Engineer: The target is UPF0102 protein DBX63_05305, from Clostridia.

Target sequence: MNRRELGALGEALALRYMQERGFVLLAKNYRALRCEIDLVLRDGKTIVFAEVKTRAASSAYGLGREAVTAAKQRNIAKAAAAYLAAYSLYDACVRFDVLEVDAANNSVTHIPGAFTL

Starting minibinder: QNEPITLLGLLERLYPEKTKEVRRLIEEAKRKGKKTHEEIYNEVGRILGYKPEHIKMFVDSLLA

The two are predicted to dock like this:
């Protein structure tokens, strides 16, 4: 399985995981300002911007959140700001989540509020 | 956790040197209530430091 196919699988698993838990999908692979957000979801009144991190094999080290660098966090936040402005969501609550997908086990670990800048 | 983060809070974290301008723009947009998506896209692009030619590409991609 190549990297593109692995990423697509991971996003599909992550999305299914979140939808089963009542999150509503608003956008996939949202692109703005040369930045990208893997999933844009709604959890009640909160708009959730989620980064999906897919591993082909399990890792004992649990490095999901550590892999979202400060630069990546800023890029996600920039695209999130563009999304909120584009849809006039000036007062919506915002949260940044990470979804770690273990493709070997088809499992998802949800890290709500993984970063706030 | 502090108060919930909104667009204004997010932009203030991203661009602390532009906080006054960002606050003014968001408050103006809320008061007018009829600002078009294109105008908002251009303002966000400018705040984010996008070059003028890239702002057009940005707006076009969102309107497609």
């Amino acid at each position: 399985m190549n990297r593109r196919e692995l990423g697509a699988l991971g996003e599909a698993l992550a999305l299914r995981y979140m939808q089963e838990r009542g999150f509503v999908l608003l956008a996939k692979n949202y692109r703005a300002l040369r930045c990208e957000i893997d999933l844009v979801l709604r959890d009640g009144k909160t708009i959730v911007f989620a980064e999906v991190k897919t591993r082909a094999a399990s890792s004992a080290y649990g490095l999901g959140r550590e892999a979202v660098t400060a630069a990546k966090q800023r890029n996600i936040a920039k695209a999130a700001a563009a999304y909120l402005a584009a849809y006039s969501l000036y007062d919506a609550c915002v949260r940044f989540d990470v979804l770690e997908v273990d493709a070997a086990n088809n499992s998802v670990t949800h890290i709500p509020g993984a970063f706030t800048l | 956790q502090n108060e919930p983060i909104t667009l204004l809070g997010l932009l203030e974290r991203l661009y602390p040197e532009k906080t006054k301008e960002v606050r003014r723009l968001i408050e103006e947009a809320k008061r007018k209530g009829k600002k078009t998506h294109e105008e908002i896209y251009n303002e966000v692009g400018r705040i984010l430091g996008y070059k003028p030619e890239h702002i057009k590409m940005f707006v076009d991609s969102l309107l497609a």

Analyst: All structures and outcomes here are predictions, and none rests on a binding measurement.

Engineer: What does Lys34→Gly do in the binder?

Analyst: Lys34 sits in a loop with no consistent target contact. The design is level by the score with the starting sequence, which stays as the reference, meaning the best design so far. Glycine makes no steady contact either, so this side chain probably matters little to the interface.

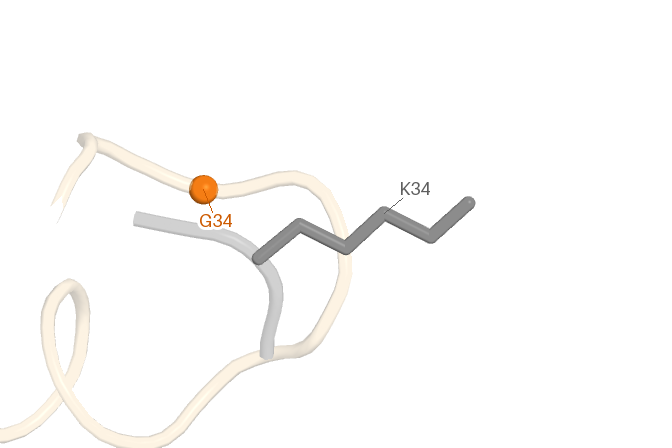
Lys34→Gly, with the old binder overlaid on the new pose, the old side chain gray and the new residue orange; target residues, blue in close-ups, are too distant to appear. Dashes in these pictures mark polar contacts in a single prediction; the text follows the consensus of the predictions, so the two can differ.

Engineer: What about Tyr41→Phe, in the binder's third helix?

Analyst: Tyr41 rests against the target's Ala86. The mutation is predicted to be tolerated, without a gain, so it is not kept. Phenylalanine touches both Ala85 and Ala86 on the target, which suggests that the tyrosine hydroxyl is dispensable beside these small nonpolar residues.

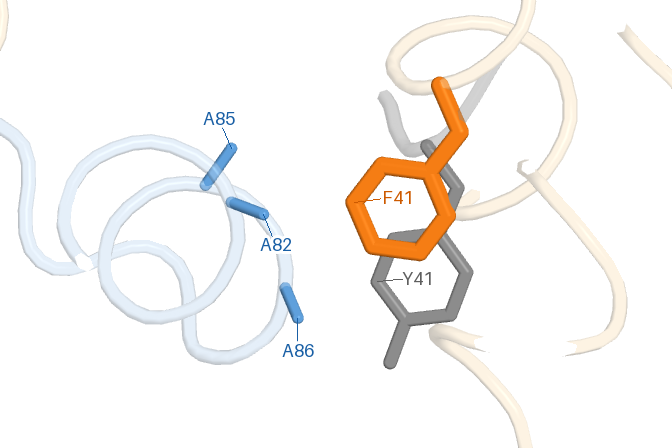
Tyr41→Phe, with target residues Ala82, Ala85 and Ala86.

Engineer: And Leu14→Val, in the first helix?

Analyst: Leu14 lies against the target's Arg74, Ala77, Lys78 and Leu117, and its backbone hydrogen-bonds to Arg74. The valine design is expected to be a weaker binder than the reference. The model cannot place it reliably on the target. Valine is shorter and less suited to a helix, so it may fail to reach across this patch.

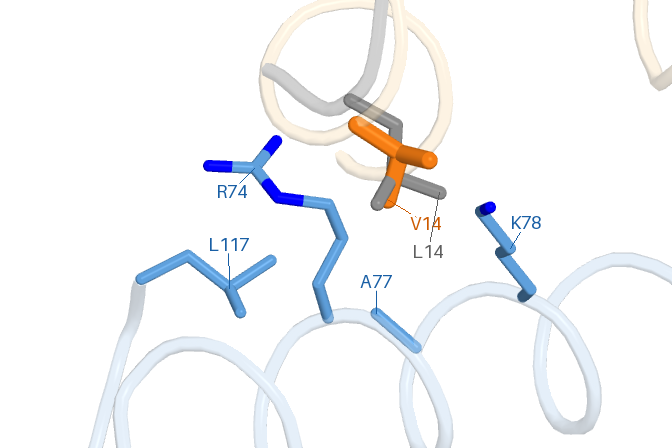
Leu14→Val, with the target's Arg74, Ala77, Lys78 and Leu117.

Engineer: How does Ile40→Tyr fare?

Analyst: Ile40, in the binder's third helix, only grazes the target's Tyr90. By the score, the design is comparable to the reference, which stands. The new tyrosine finds no lasting contact, so its larger ring apparently adds nothing to the interface.

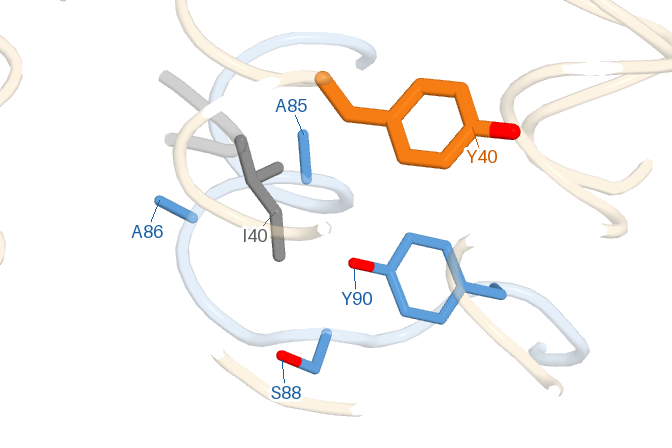
Ile40→Tyr, shown with target residues Ala85, Ala86, Ser88 and Tyr90.

Engineer: What if binder position 41 takes a charge, with Tyr41→Glu?

Analyst: That removes the ring resting on the target's Ala86. The mutation is predicted to be tolerated, leaving the reference as it is. Glutamate has no steady target contact, so, taken with the phenylalanine result, the contact from this position seems to count for little.

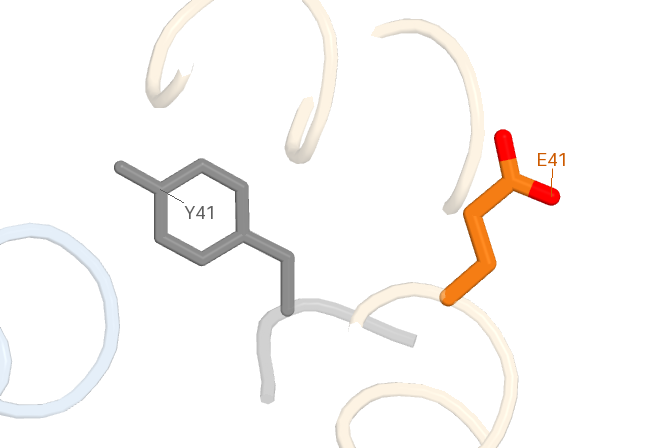
Tyr41→Glu, with the old binder superimposed on the new pose and no target residue near enough to draw.

Engineer: What happens with Thr6→Tyr?

Analyst: Thr6, in the loop just before the binder's first helix, touches the target's Asp91. This mutation is predicted to be damaging, and no dependable bound arrangement emerges. A bulky ring may fit poorly here. Threonine also often caps the start of a helix, a role tyrosine fills less well.

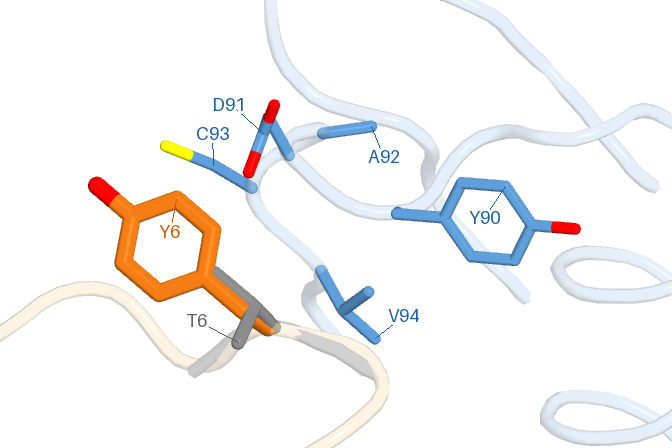
Thr6→Tyr, beside the target stretch from Tyr90 to Val94.

Engineer: How about a ring at binder position 14, Leu14→Tyr?

Analyst: This replaces the leucine covering the target's Arg74, Ala77, Lys78 and Leu117. The design is about equal by the score and is not adopted. Tyrosine keeps that packing except at Lys78, but loses the backbone hydrogen bond. The binder's Ile5 and Leu10 pick up the target's Leu117, while some other contacts lapse, including binder Thr6 with target Asp91. Gains and losses may roughly cancel.

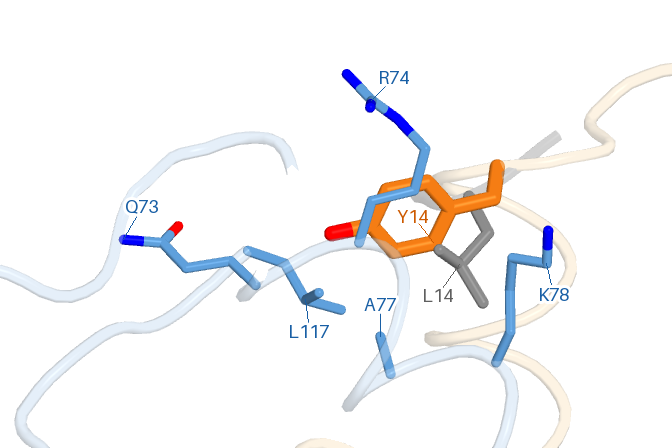
Leu14→Tyr, with target residues Gln73, Arg74, Ala77, Lys78 and Leu117.

Engineer: What does Leu7→Met do?

Analyst: Leu7, in the binder's first helix, sits against the target's Ala81, Leu84, Ala85 and Tyr90. The design is superior by the score and becomes the reference. Methionine keeps the contacts with Leu84 and Tyr90, and the binder shifts its seating. Its Gln1 now meets the target's Pro112, and its Asn2 hydrogen-bonds to the backbone of the target's Gly113, while packing against the target's Asp91, Cys93 and Thr116 is lost. The flexible, unbranched side chain may let the helix settle better, though so many changes leave the cause uncertain.

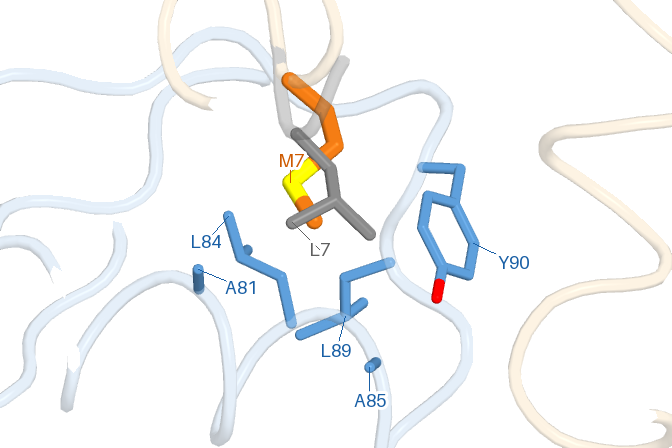
Leu7→Met, among the target's Ala81, Leu84, Ala85, Leu89 and Tyr90.

Engineer: With Met7 carried forward, what comes of Ile55→Arg?

Analyst: Ile55, in the binder's fourth helix, leans on the target's Tyr90. The arginine design is expected to be a much weaker binder, and its position on the target is unresolved. A long, charged side chain probably suits this nonpolar contact poorly, and it could also disturb the binder's own packing.

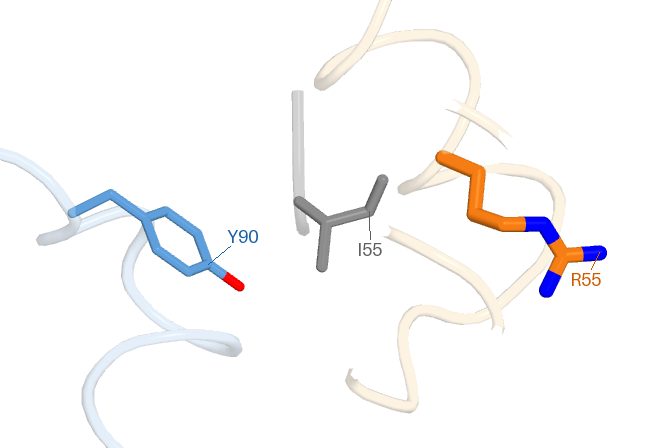
Ile55→Arg, with the variant overlaid on the earlier design's pose beside the target's Tyr90.

Engineer: And Leu14→Gln?

Analyst: The binder's leucine still spans the target's Arg74, Ala77, Lys78 and Leu117. By the model, this design is far less likely to bind, and it has no trustworthy placement. Glutamine has the length but ends in a polar amide. Considering valine and tyrosine too, the site seems to need both reach and a broad nonpolar surface, which can lie along the hydrocarbon parts of arginine and lysine.

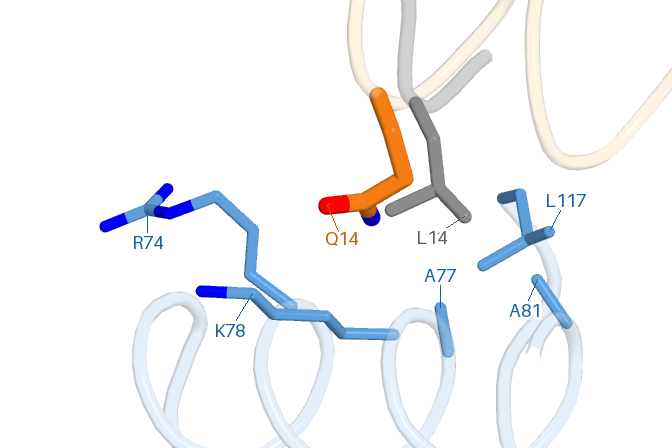
Leu14→Gln, with target residues Arg74, Ala77, Lys78, Ala81 and Leu117.

Engineer: What about its neighbour, Tyr15→His?

Analyst: Tyr15, in the loop after the binder's first helix, brushes the target's Arg74 and Lys78. The design is inferior by the score. Histidine holds no steady contact, and binder Ile55 leaves target Tyr90, although binder Leu10 gains target Ala80. The larger ring may help position the helices despite its light touch on the target.

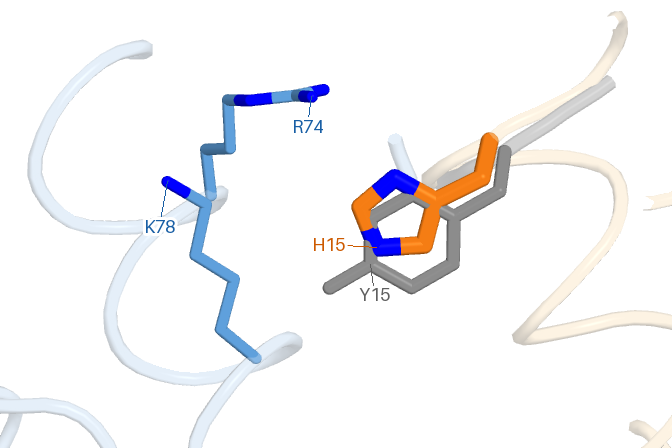
Tyr15→His, near the target's Arg74 and Lys78.

Engineer: How does Ile5→Lys turn out?

Analyst: Ile5, in the binder's opening loop, makes a backbone-to-backbone hydrogen bond with Val94 in a target strand. The mutation is predicted to be severely damaging, and the model settles on no reliable complex. Lysine has the same backbone groups, so that bond alone does not explain the result. Isoleucine's branched, nonpolar side chain may favor the extended shape needed for strand pairing.

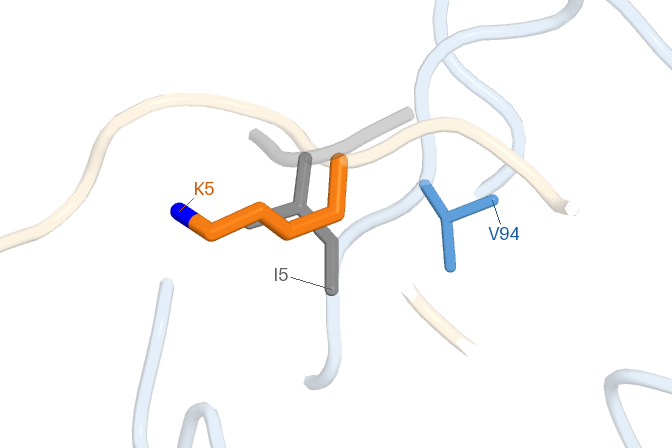
Ile5→Lys, alongside the target's Val94.

Engineer: What is the effect of Gly45→Val?

Analyst: Gly45 lies in the binder's third helix and has no regular contact with the target. The design is expected to be a much stronger binder and becomes the new reference. Valine has no regular contact either. Elsewhere, the binder's Pro4, Leu10 and Tyr15 gain the target's Cys93, Ala80 and Lys78, respectively, while its Gln1 and Asn2 release the target's Pro112 and Gly113. The benefit is probably indirect: replacing a flexible glycine may steady the helix or fill space within the binder.

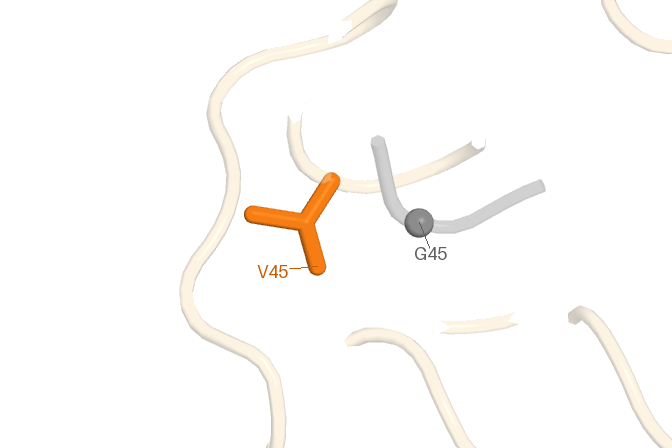
Gly45→Val, with no target residue close enough to be shown.

Engineer: With Met7 and Val45 in place, what does Thr6→Pro do?

Analyst: In this reference, the binder's Thr6 rests on the target's Asp91. The design is far inferior by the score. Proline only skims the target's Ala92 and Cys93, while binder Asn2 regains its hydrogen bonds to target Gly113. Proline restricts the backbone and lacks an amide hydrogen. Like tyrosine, it may be a poor substitute for a small polar residue at the entrance to a helix.

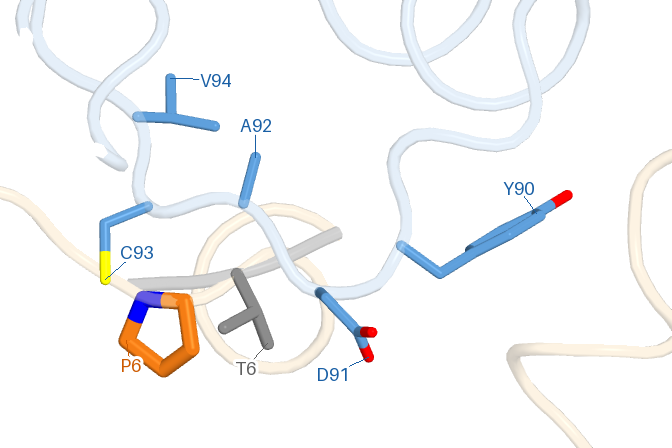
Thr6→Pro, with target residues Tyr90 through Val94.

Engineer: And Asn42→Asp?

Analyst: Asn42, in the binder's third helix, has no persistent partner on the target. The mutation is predicted to be tolerated, but brings no advantage and is not retained. Aspartate also lacks a partner, so the added negative charge is probably too remote to matter.

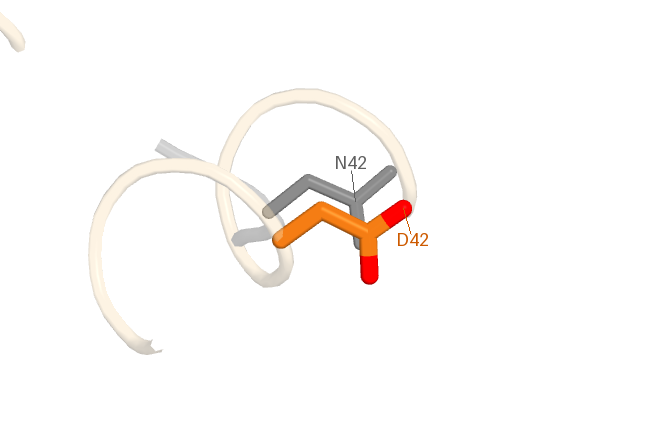
Asn42→Asp, with no target residue within drawing distance.

Engineer: What follows from Leu11→Val?

Analyst: Leu11, in the binder's first helix, makes only glancing contact with the target's Ala81. This design is much less likely to bind, by the model. Valine has no steady contact, the binder's Tyr50 and His54 lose the target's Ala85, and its Ser61 loses the target's Tyr90. These losses far along the chain suggest that leucine supports the arrangement of the binder's helices.

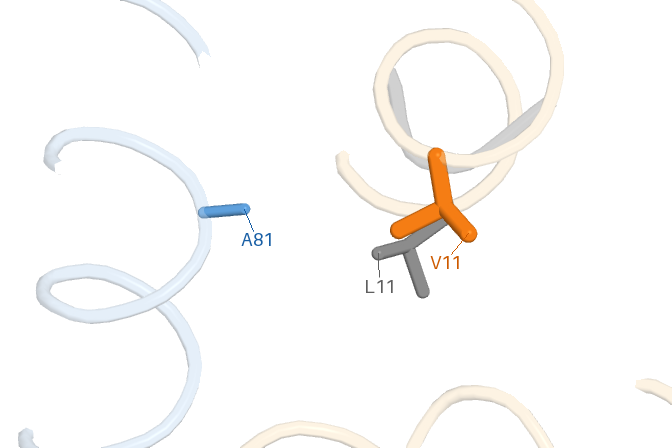
Leu11→Val, next to the target's Ala81.

Engineer: How does Met57→Ser compare?

Analyst: Met57, in the binder's fourth helix, lies against the target's Ser88 and Tyr90. The serine design is expected to be a weaker binder than the reference. Serine forms a hydrogen bond to Ser88 but gives up the packing. That bond, which competes with water, probably cannot repay the lost nonpolar contact with the Tyr90 ring.

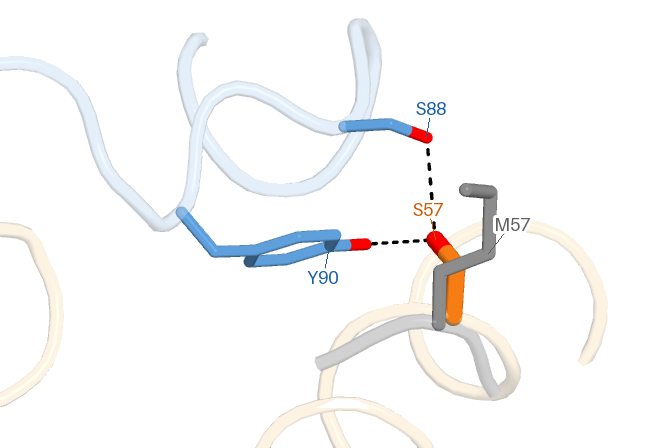
Met57→Ser, with the target's Ser88 and Tyr90.

Engineer: Which design is best overall?

Analyst: The one carrying Leu7→Met + Gly45→Val. It is far superior to the starting design by the score, and its interface is predicted with confidence.

Final sequence: QNEPITMLGLLERLYPEKTKEVRRLIEEAKRKGKKTHEEIYNEVVRILGYKPEHIKMFVDSLLA

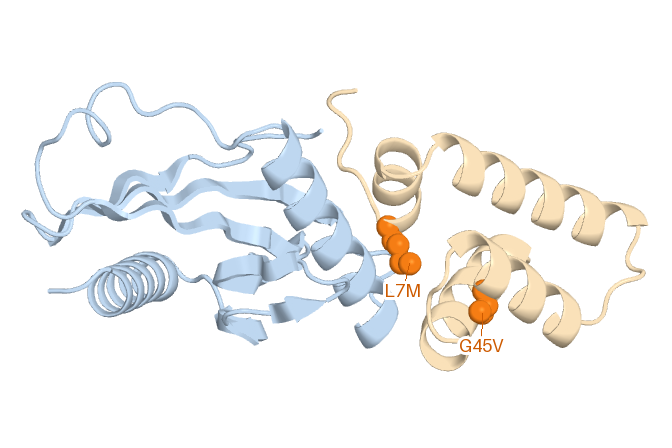
The whole final complex, with the target pale blue, the binder pale orange and the side chains from Leu7→Met + Gly45→Val as orange spheres.

Engineer: So what does this target want from a binder?

Analyst: The predictions favor nonpolar coverage of its alanine-rich helix and nearby residues. On the binder's first helix, that means flexible Met7 against the target's Leu84, Ala85 and Tyr90, and Leu10 against the target's Ala80, Ala81 and Phe96. Binder position 14 suits a sizeable, largely nonpolar side chain, with leucine or tyrosine preferred over valine or glutamine. Beside it, binder Tyr15 meets target Lys78, and binder Arg13 hydrogen-bonds to the backbone of target Thr116. No mutation tests Leu10 or Arg13 directly.

In the binder's opening loop, the model favors branched Ile5, whose backbone pairs with the target's Val94, and small, polar Thr6 beside the target's Asp91. Farther along, the binder's Tyr50 and His54 cover more of the target's alanines, while its Met57, Phe58 and Ser61 gather around the target's Tyr90. Position 57 does better with a long nonpolar side chain than with serine.

Support within the binder appears to matter too: the predictions favor valine over glycine at 45 and leucine over valine at 11, although neither position has much target contact. Positions 34, 40, 41 and 42 accept the mutations tried without benefit. By the model, the things to avoid are positive charge at 5 or 55, a bulky ring or proline at 6, and smaller or much more polar replacements at 11, 14, 15 and 57.